Scientist: The target is a nucleotide-binding universal stress protein of the UspA family, from Streptomyces.

Target sequence: MSDRSTAPADEARVVVGVDGSESSLRALDMAAEEADRRGAALEMLYSASWPRRSRVPVTESDLDSIRVAAAVVLDDAGQRAQQRVPGLRTVPRIHTESLPADALVAASRTAALTVVGTRGHGGFSGLLVGSVSLRVAVHAQGPLLVVGDSREKEAAERGSVLVGLNSEADEAAVRFGFEEAARRGASLRVLHAWSLPRMPGRLQLPPREAEQAREAASELVRGAVHRLSGEHPGVSVSADEKGGSPPATLIEASRTADVMIVAVHRSARRRLGLQLGPVAHAVLHHAHCPVVIVPTPTG

Starting binder: MSEKEFKEFLQEKILYYVKRGDYDGLLDFYYRVFGEEMEDVFIFIEQVYYHQMFLYESGLLDEKEEELYKELEKEFEKLV

Modelled complex:
Amino acid sequence: MSDRSTAPADEARVVVGVDGSESSLRALDMAAEEADRRGAALEMLYSASWPRRSRVPVTESDLDSIRVAAAVVLDDAGQRAQQRVPGLRTVPRIHTESLPADALVAASRTAALTVVGTRGHGGFSGLLVGSVSLRVAVHAQGPLLVVGDSREKEAAERGSVLVGLNSEADEAAVRFGFEEAARRGASLRVLHAWSLPRMPGRLQLPPREAEQAREAASELVRGAVHRLSGEHPGVSVSADEKGGSPPATLIEASRTADVMIVAVHRSARRRLGLQLGPVAHAVLHHAHCPVVIVPTPTG
Amino acid sequence: MSEKEFKEFLQEKILYYVKRGDYDGLLDFYYRVFGEEMEDVFIFIEQVYYHQMFLYESGLLDEKEEELYKELEKEFEKLV
Repeated sequence: MSDRSTAPADEARVVVGVDGSESSLRALDMAAEEADRRGAALEMLYSASWPRRSRVPVTESDLDSIRVAAAVVLDDAGQRAQQRVPGLRTVPRIHTESLPADALVAASRTAALTVVGTRGHGGFSGLLVGSVSLRVAVHAQGPLLVVGDSREKEAAERGSVLVGLNSEADEAAVRFGFEEAARRGASLRVLHAWSLPRMPGRLQLPPREAEQAREAASELVRGAVHRLSGEHPGVSVSADEKGGSPPATLIEASRTADVMIVAVHRSARRRLGLQLGPVAHAVLHHAHCPVVIVPTPTG
Repeated sequence: MSEKEFKEFLQEKILYYVKRGDYDGLLDFYYRVFGEEMEDVFIFIEQVYYHQMFLYESGLLDEKEEELYKELEKEFEKLV
């Protein structure tokens, strides 16, 4: 395994998955801006897919056809990135021997940021995140920016980064948020959305217990901000809590953010696509801004 | 087909194939509808389930939609 102390260029790069679709081109635009903010190269990864259940061997002629198609997509992507960020260093990459999601997951181990779009189908494009993007979100080994088809085009003008905080285990997401706010010259909002336990036969907790829950939430979010604010004294940050459904609260808060960051905690108890959980799924489908998924170390 | 009708269609097909343990059939269904290869059918199931779960918790489902969601919830919990 490579030693990160001996691969500084890999640590500086931003990787974006491209396939020529409108979704991937939006992701490319965002990735170019992220690379520019970081002073990093933009690696544009084209992953050819080949049906896994096909028994037809991949011929050299098939590979040549794939390479030609990839070159067209990557040339167009490179021109688009240069128009958006003049002088940006771009690196085209073609993967033909691995599935698209696996190539992006592998890249996520060493990239500073991996970027993907979402995919729509017909008139229902806002209904589902594409299978490749969702699989990358489940398995990514580093920060993943998911760029949606949001109708809210004005997000980049707000000057705000949002972190959705669930627990003290989310320190990596809060750290990413401070760093991103610093890179953007934006303010940072760290928001802990919490819900009250439901009691049988009761609609709400007694006032004293509700206040204790709110105070515990406030202490959690203030503690997370306090531990990191000294490392980023130039970042204007707020530590907020709000009672209510966590997914709904975060989605509403995303309306005033340029980017939302959430942690994903992976559990060994489930190995199929059940590792994201309901909050991550909800924000990926419904957020009003791009979403960064920050994976936490497996425990 | 409206967005609402499409969501019902997806849930009904997931229920149909999951109740029969026919995950290859569900993969084939996904390919025919979306025109792309699904590598992990449980990602598709999870995506549809959590999408509806969010709408349910937000109070955005009507009575018929809630009944369908509850059926989906029951089957999803068996998979975990």

Colleague: All structures and binding outcomes here are computed, not measured.

Scientist: Suppose the binder gets p.Phe6Leu/p.Phe42Leu. What happens to binding?

Colleague: Predicted binding stays put. In helix 1, Leu6 rests against target Phe124 and Leu127, as phenylalanine does. In helix 3, position 42 leaves target Leu272 and only grazes Leu274. New contacts from binder Leu10 and Val33 may compensate. The starting design remains the reference.

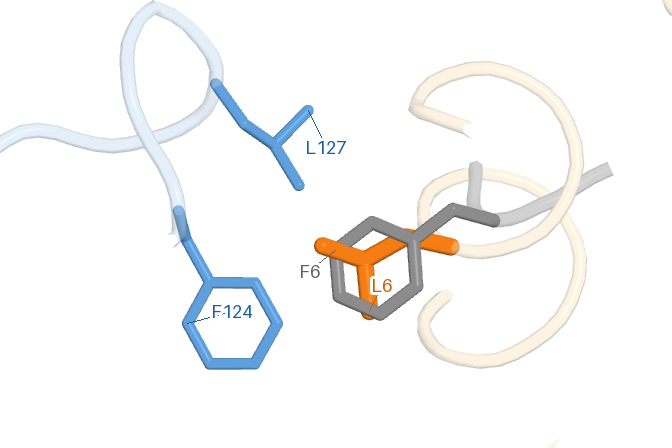
The p.Phe6Leu change beside target Phe124 and Leu127, with the old side chain gray, the new one orange and target residues blue. Dashes in these pictures mark polar contacts in a single prediction; a bond that most other predictions lack is treated as absent in the text.

Scientist: Does p.Phe44Leu/p.Tyr50Gly tend to improve or spoil binding?

Colleague: It tends to spoil it, in the predictions, and no reliable binding pose emerges. Binder Phe44 hardly reaches target Leu128, whereas Tyr50, in helix 3, lies against target Gly277, Pro278 and His281. Glycine removes that ring and can loosen a helix, making it the likelier cause, though both changes come together.

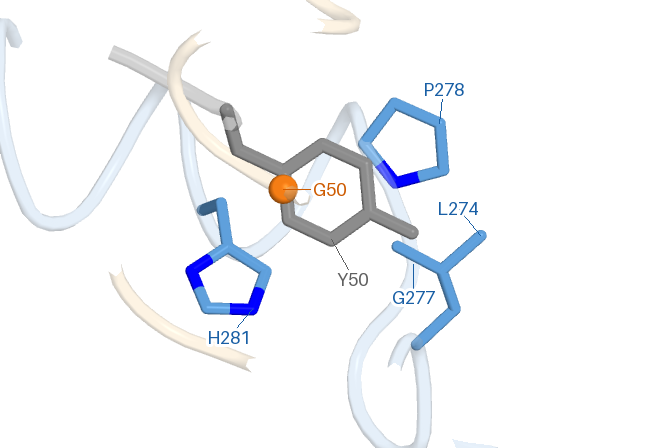
The p.Tyr50Gly change near target Gly277, Pro278 and His281.

Scientist: Would p.Tyr50Glu alone hurt the binder's grip?

Colleague: Yes, it is predicted to weaken binding, again leaving the pose uncertain. Glutamate suits helices but has no flat face to lay over the target's glycine and proline. With glycine also faring poorly, I infer that the ring matters.

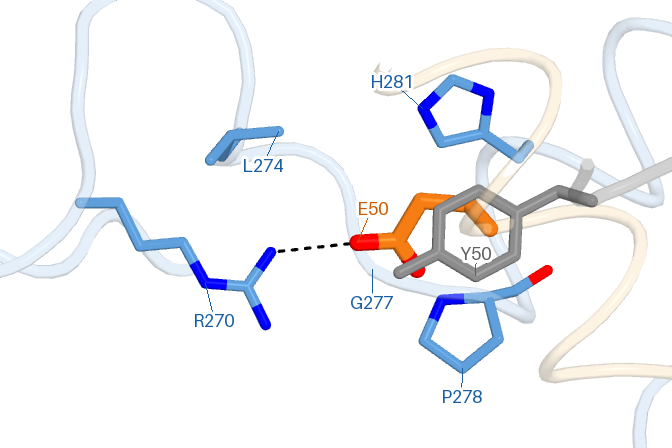
The p.Tyr50Glu change near target Gly277, Pro278 and His281.

Scientist: Should p.Lys7Arg/p.Phe54Lys be considered a downgrade from the reference?

Colleague: Yes, a predicted downgrade, with no dependable pose. Binder Lys7 touches target Leu127, and arginine keeps its charge. Phe54, in helix 3, sits among target Pro247, Ala248, Ile251, Ala282 and His286. Putting a charge in that mostly nonpolar pocket is probably the costlier change, though it isn't isolated.

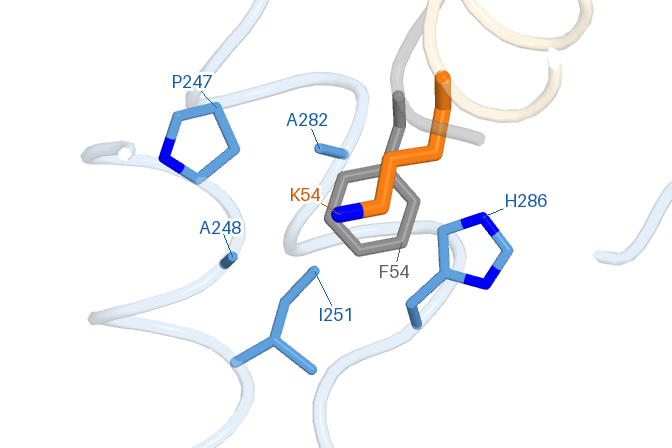
The p.Phe54Lys change among target Pro247, Ala248, Ile251, Ala282 and His286.

Scientist: What happens to binding with p.His51Asn?

Colleague: Predicted binding increases, and this becomes the reference. In helix 3, histidine leans on target Leu127, while the smaller asparagine just brushes Leu127, His285 and His286. Binder Glu37 and Glu39 gain contacts with target Pro51 and Arg52, respectively. The local contacts don't explain the improvement.

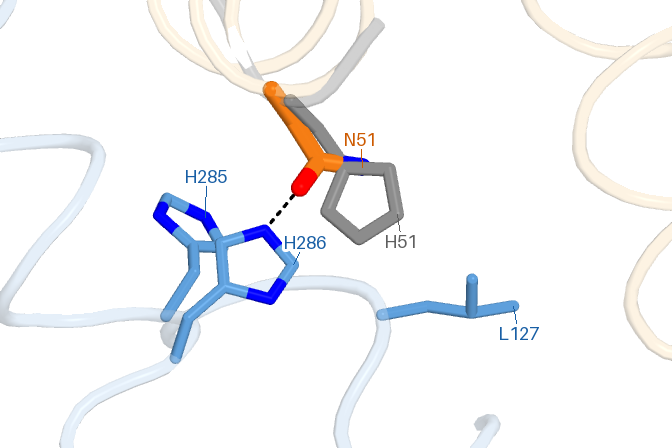
The p.His51Asn change near target Leu127, His285 and His286.

Scientist: Is p.Glu36Phe/p.Gln47Thr likely to improve binding or spoil it?

Colleague: It is expected to spoil it. Binder Glu36, in a loop, hydrogen-bonds to target Ser131, whereas phenylalanine simply rests on Arg119. In helix 3, the shorter Thr47 still touches target Val129 and Leu134 but loses glutamine's hydrogen bond to the Val129 backbone. Either polar loss could be responsible.

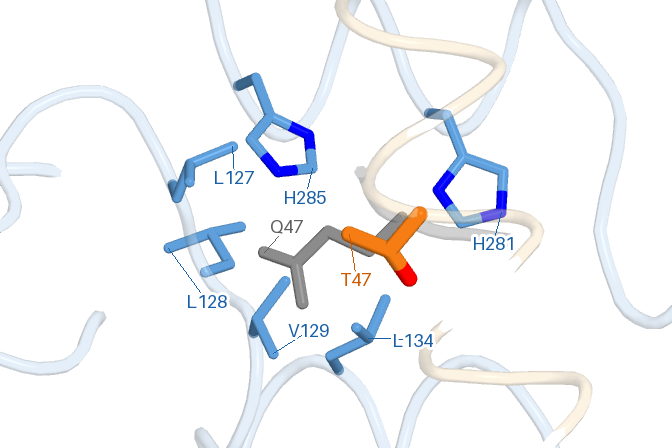
The p.Gln47Thr change near target Leu128, Val129 and Leu134.

Scientist: Would p.Glu37Asp/p.Glu39Asp hurt the grip?

Colleague: No, predicted binding holds steady, so the reference stays. Both loop residues shorten but remain acidic. Asp37 keeps a hydrogen bond to the target's Arg52 backbone while losing others, and position 39 moves its salt bridge from target Arg52 to Arg135. Having several arginines nearby may make this loop forgiving.

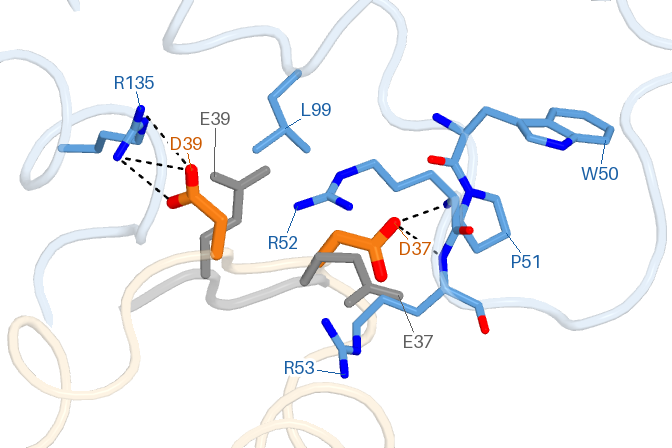
The p.Glu37Asp/p.Glu39Asp changes near target Pro51, Arg52, Arg53 and Arg135.

Scientist: Is p.Phe6Leu by itself a downgrade?

Colleague: No, essentially a lateral move in the predictions, and it isn't kept. Leucine again covers target Phe124 and Leu127, suggesting that this spot needs hydrophobic bulk more than a ring.

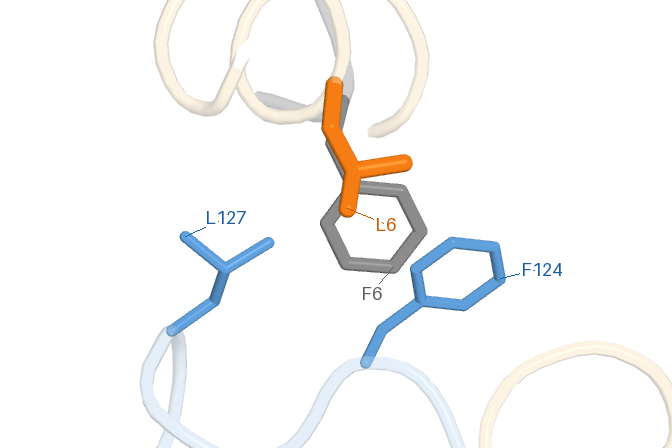
The p.Phe6Leu change beside target Phe124 and Leu127.

Scientist: And what does p.Glu36Leu do to binding?

Colleague: Predicted binding decreases. Glutamate hydrogen-bonds to both the backbone and side chain of target Ser131, which leucine scarcely touches. Neighboring binder Glu37 loses contacts too. Like phenylalanine, leucine cannot accept hydrogen bonds, which plausibly explains both results.

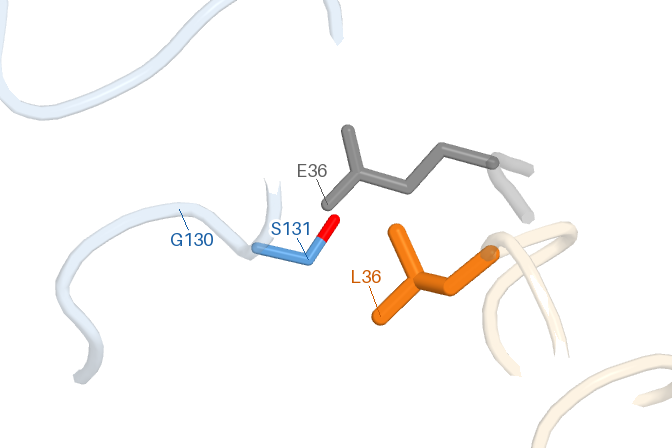
The p.Glu36Leu change near target Gly130 and Ser131.

Scientist: Does p.Lys7Trp/p.Glu39Gln tend to help or harm?

Colleague: It tends to help, by prediction, and both changes enter the reference. Lys7 by now only skims target Leu127, while tryptophan's broad ring covers Leu127 and Leu128. Gln39 gives up the salt bridge to target Arg52 and lies against Leu99 and Arg135. Added hydrophobic burial may be the benefit, but the contributions can't be separated.

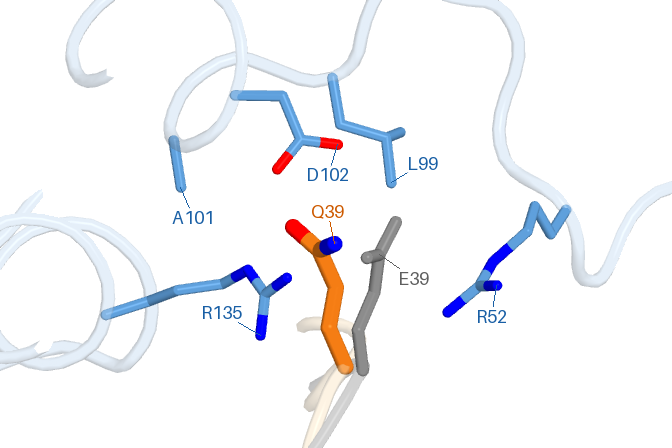
The p.Glu39Gln change near target Arg52, Leu99 and Arg135.

Scientist: Would p.Glu37Pro/p.Glu46Gly weaken the binder's hold?

Colleague: No, it is predicted to improve it, and both carry forward. Pro37 loses the hydrogen bond to the target's Arg53 backbone but keeps its own backbone bond to Ser131. Gly46, in helix 3, loses a bond to target Gln275 and hardly meets His281. Meanwhile, binder Asp40 gains a hydrogen bond to the target's Gly273 backbone, and Phe42 shifts onto Arg271 and Gly273. Perhaps proline stiffens the loop, or glycine makes room for a closer approach.

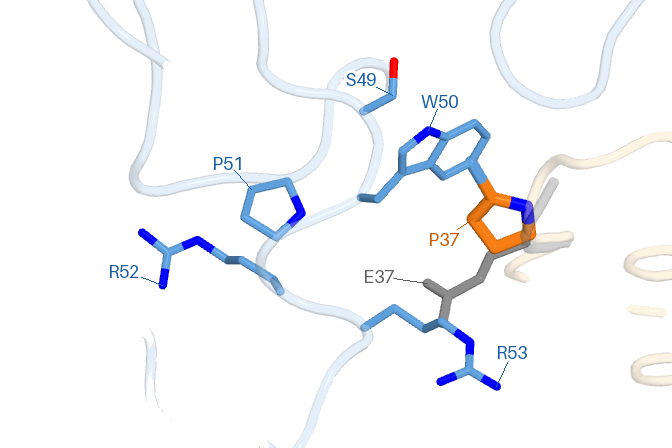
The p.Glu37Pro change near target Pro51, Arg52 and Arg53.

Scientist: Should p.Phe42Tyr/p.Gly46Ser/p.Leu55Tyr/p.Leu60Lys count as a downgrade?

Colleague: No, a predicted upgrade, and the new reference. Tyr42 preserves the ring's packing and adds a hydrogen bond to target Arg271. Ser46, still small, bonds to target His281. Tyr55 reaches target His286, where leucine has no lasting contact, and position 60 stays off the interface. Binder Asn51 also gains a bond to target His285. These polar partners seem well matched, though no single change can take the credit.

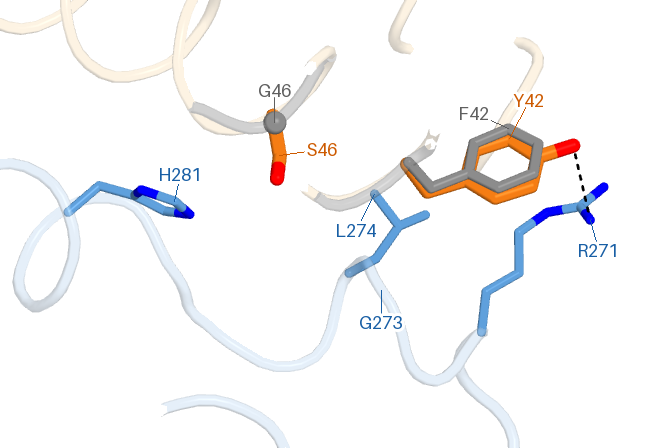
The p.Phe42Tyr/p.Gly46Ser changes near target Arg271, Gly273, Leu274 and His281.

Scientist: What happens with p.Asp40Tyr?

Colleague: Predicted binding falls sharply. This loop aspartate hydrogen-bonds to the target's Gly273 backbone, while tyrosine loses that bond and only brushes Arg135 and His139. Binder Gln39 also comes away from target Leu99 and Arg135. The bulky ring probably disturbs the loop's seating.

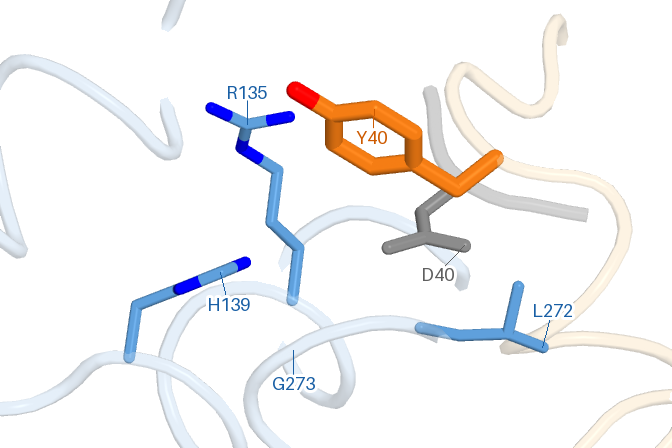
The p.Asp40Tyr change near target Arg135, His139 and Gly273.

Scientist: Would p.Phe34Ile improve binding or spoil it?

Colleague: It would spoil it, the predictions say. Both side chains, in helix 2, touch target Leu128. Yet binder Glu36 loses its salt bridge to target Arg119, and Asn51 loses its contact with target His285. Phenylalanine's shape may help position the rest of the interface.

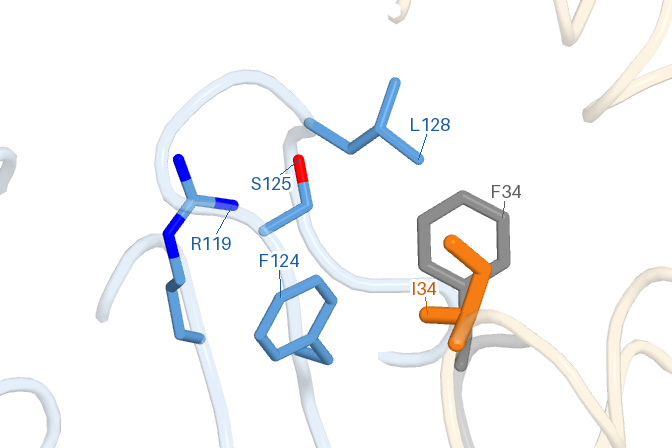
The p.Phe34Ile change near target Arg119, Phe124 and Leu128.

Scientist: Would p.Phe6Gly/p.Gln39Trp/p.Ile43Arg/p.Leu79Trp hurt the grip?

Colleague: Yes, predicted binding weakens, and the pose shifts. Gly6 largely abandons target Phe124, Leu127 and Leu128. Trp39 leaves target Leu99 and lies on Ser131, Leu134 and Arg135. In helix 3, Ile43 nestles against target Leu134, Arg135, Val138 and Gly273, but arginine retains only Val138. In helix 4, Trp79 loses leucine's backbone bond to target Arg271. Lost hydrophobic packing is a plausible cause, without a single identifiable culprit.

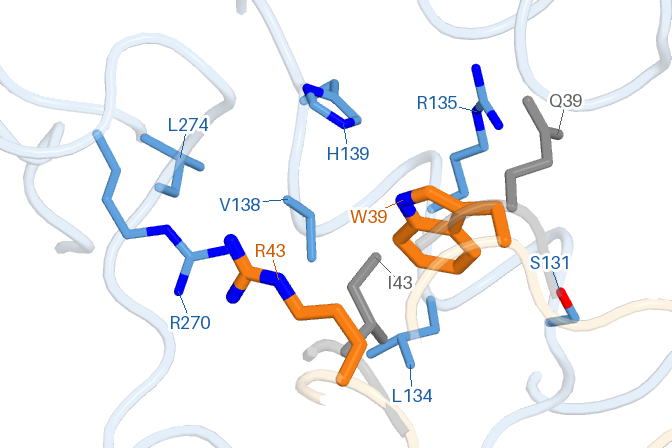
The p.Ile43Arg/p.Gln39Trp changes near target Ser131, Leu134, Arg135 and Val138.

Scientist: Is p.Phe34Glu/p.Gln47Trp a step down from the reference?

Colleague: Yes, a large predicted downgrade. Glu34 gains a backbone bond to target Gly123 but puts a charge against Leu128. Trp47 makes broad contact, including target His281 and Leu284, yet loses glutamine's hydrogen bonds to Val129 and His285. As with threonine, packing apparently can't replace hydrogen bonding here, although both variants carry another change.

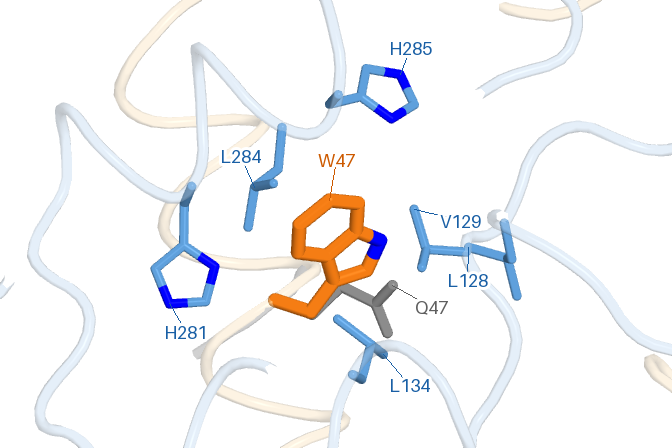
The p.Gln47Trp change near target Val129, His281, Leu284 and His285.

Scientist: What does p.Phe34Asn/p.Leu79Gly do to binding?

Colleague: Predicted binding drops steeply, and the binder shifts position. Asn34 leaves target Leu128 and bonds to the Gly123 and Phe124 backbones, while Gly79 keeps the backbone bond to target Arg271. Binder Glu36 loses its salt bridge to target Arg119, as in every variant replacing Phe34. That implicates position 34, though glycine could also destabilize helix 4.

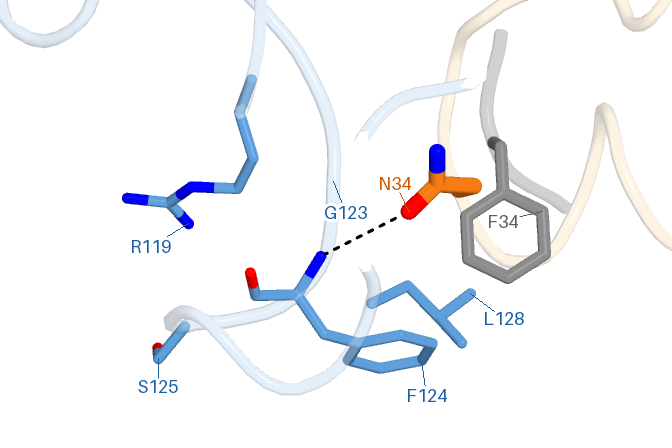
The p.Phe34Asn change near target Gly123, Phe124 and Leu128.

Scientist: Which design comes out best overall?

Colleague: The one carrying p.Lys7Trp/p.Glu37Pro/p.Glu39Gln/p.Phe42Tyr/p.Glu46Ser/p.His51Asn/p.Leu55Tyr/p.Leu60Lys. It is predicted to bind far better than the starting design, with a confidently modelled interface.

Final binder: MSEKEFWEFLQEKILYYVKRGDYDGLLDFYYRVFGEPMQDVYIFISQVYYNQMFYYESGKLDEKEEELYKELEKEFEKLV

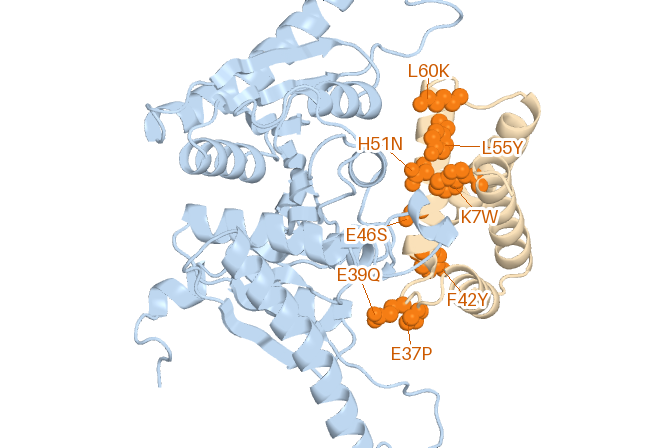
The final complex, with the target pale blue, the binder pale orange and side chains that differ from the start as orange spheres.

Scientist: So what does this target want from a binder?

Colleague: The predictions favor hydrophobic cover for target Phe124, Leu127 and Leu128, supplied by binder phenylalanine or leucine at 6, Trp7 and Phe34. Along helix 3, they favor Ile43 against target Leu134 and Val138, Tyr50 over target Pro278, and Phe54 in the pocket by target Ile251.

Around that packing, they favor well-placed polar groups. Binder Glu36 pairs with target Arg119 and Ser131, Asp40 with the Gly273 backbone, and Tyr42 with Arg271. Binder Gln47 bonds to target Val129 and His285, while the compact Ser46 and Asn51 serve the target's histidines. Binder positions 37 and 39 appear more tolerant.

They argue against replacing binder Phe34, putting charges at 43, 50 or 54, and trading the hydrogen bonds at 36, 40 or 47 for bulk. The evidence is firmest at 34, 36, 40, 50 and 51, where single changes alter predicted binding on their own.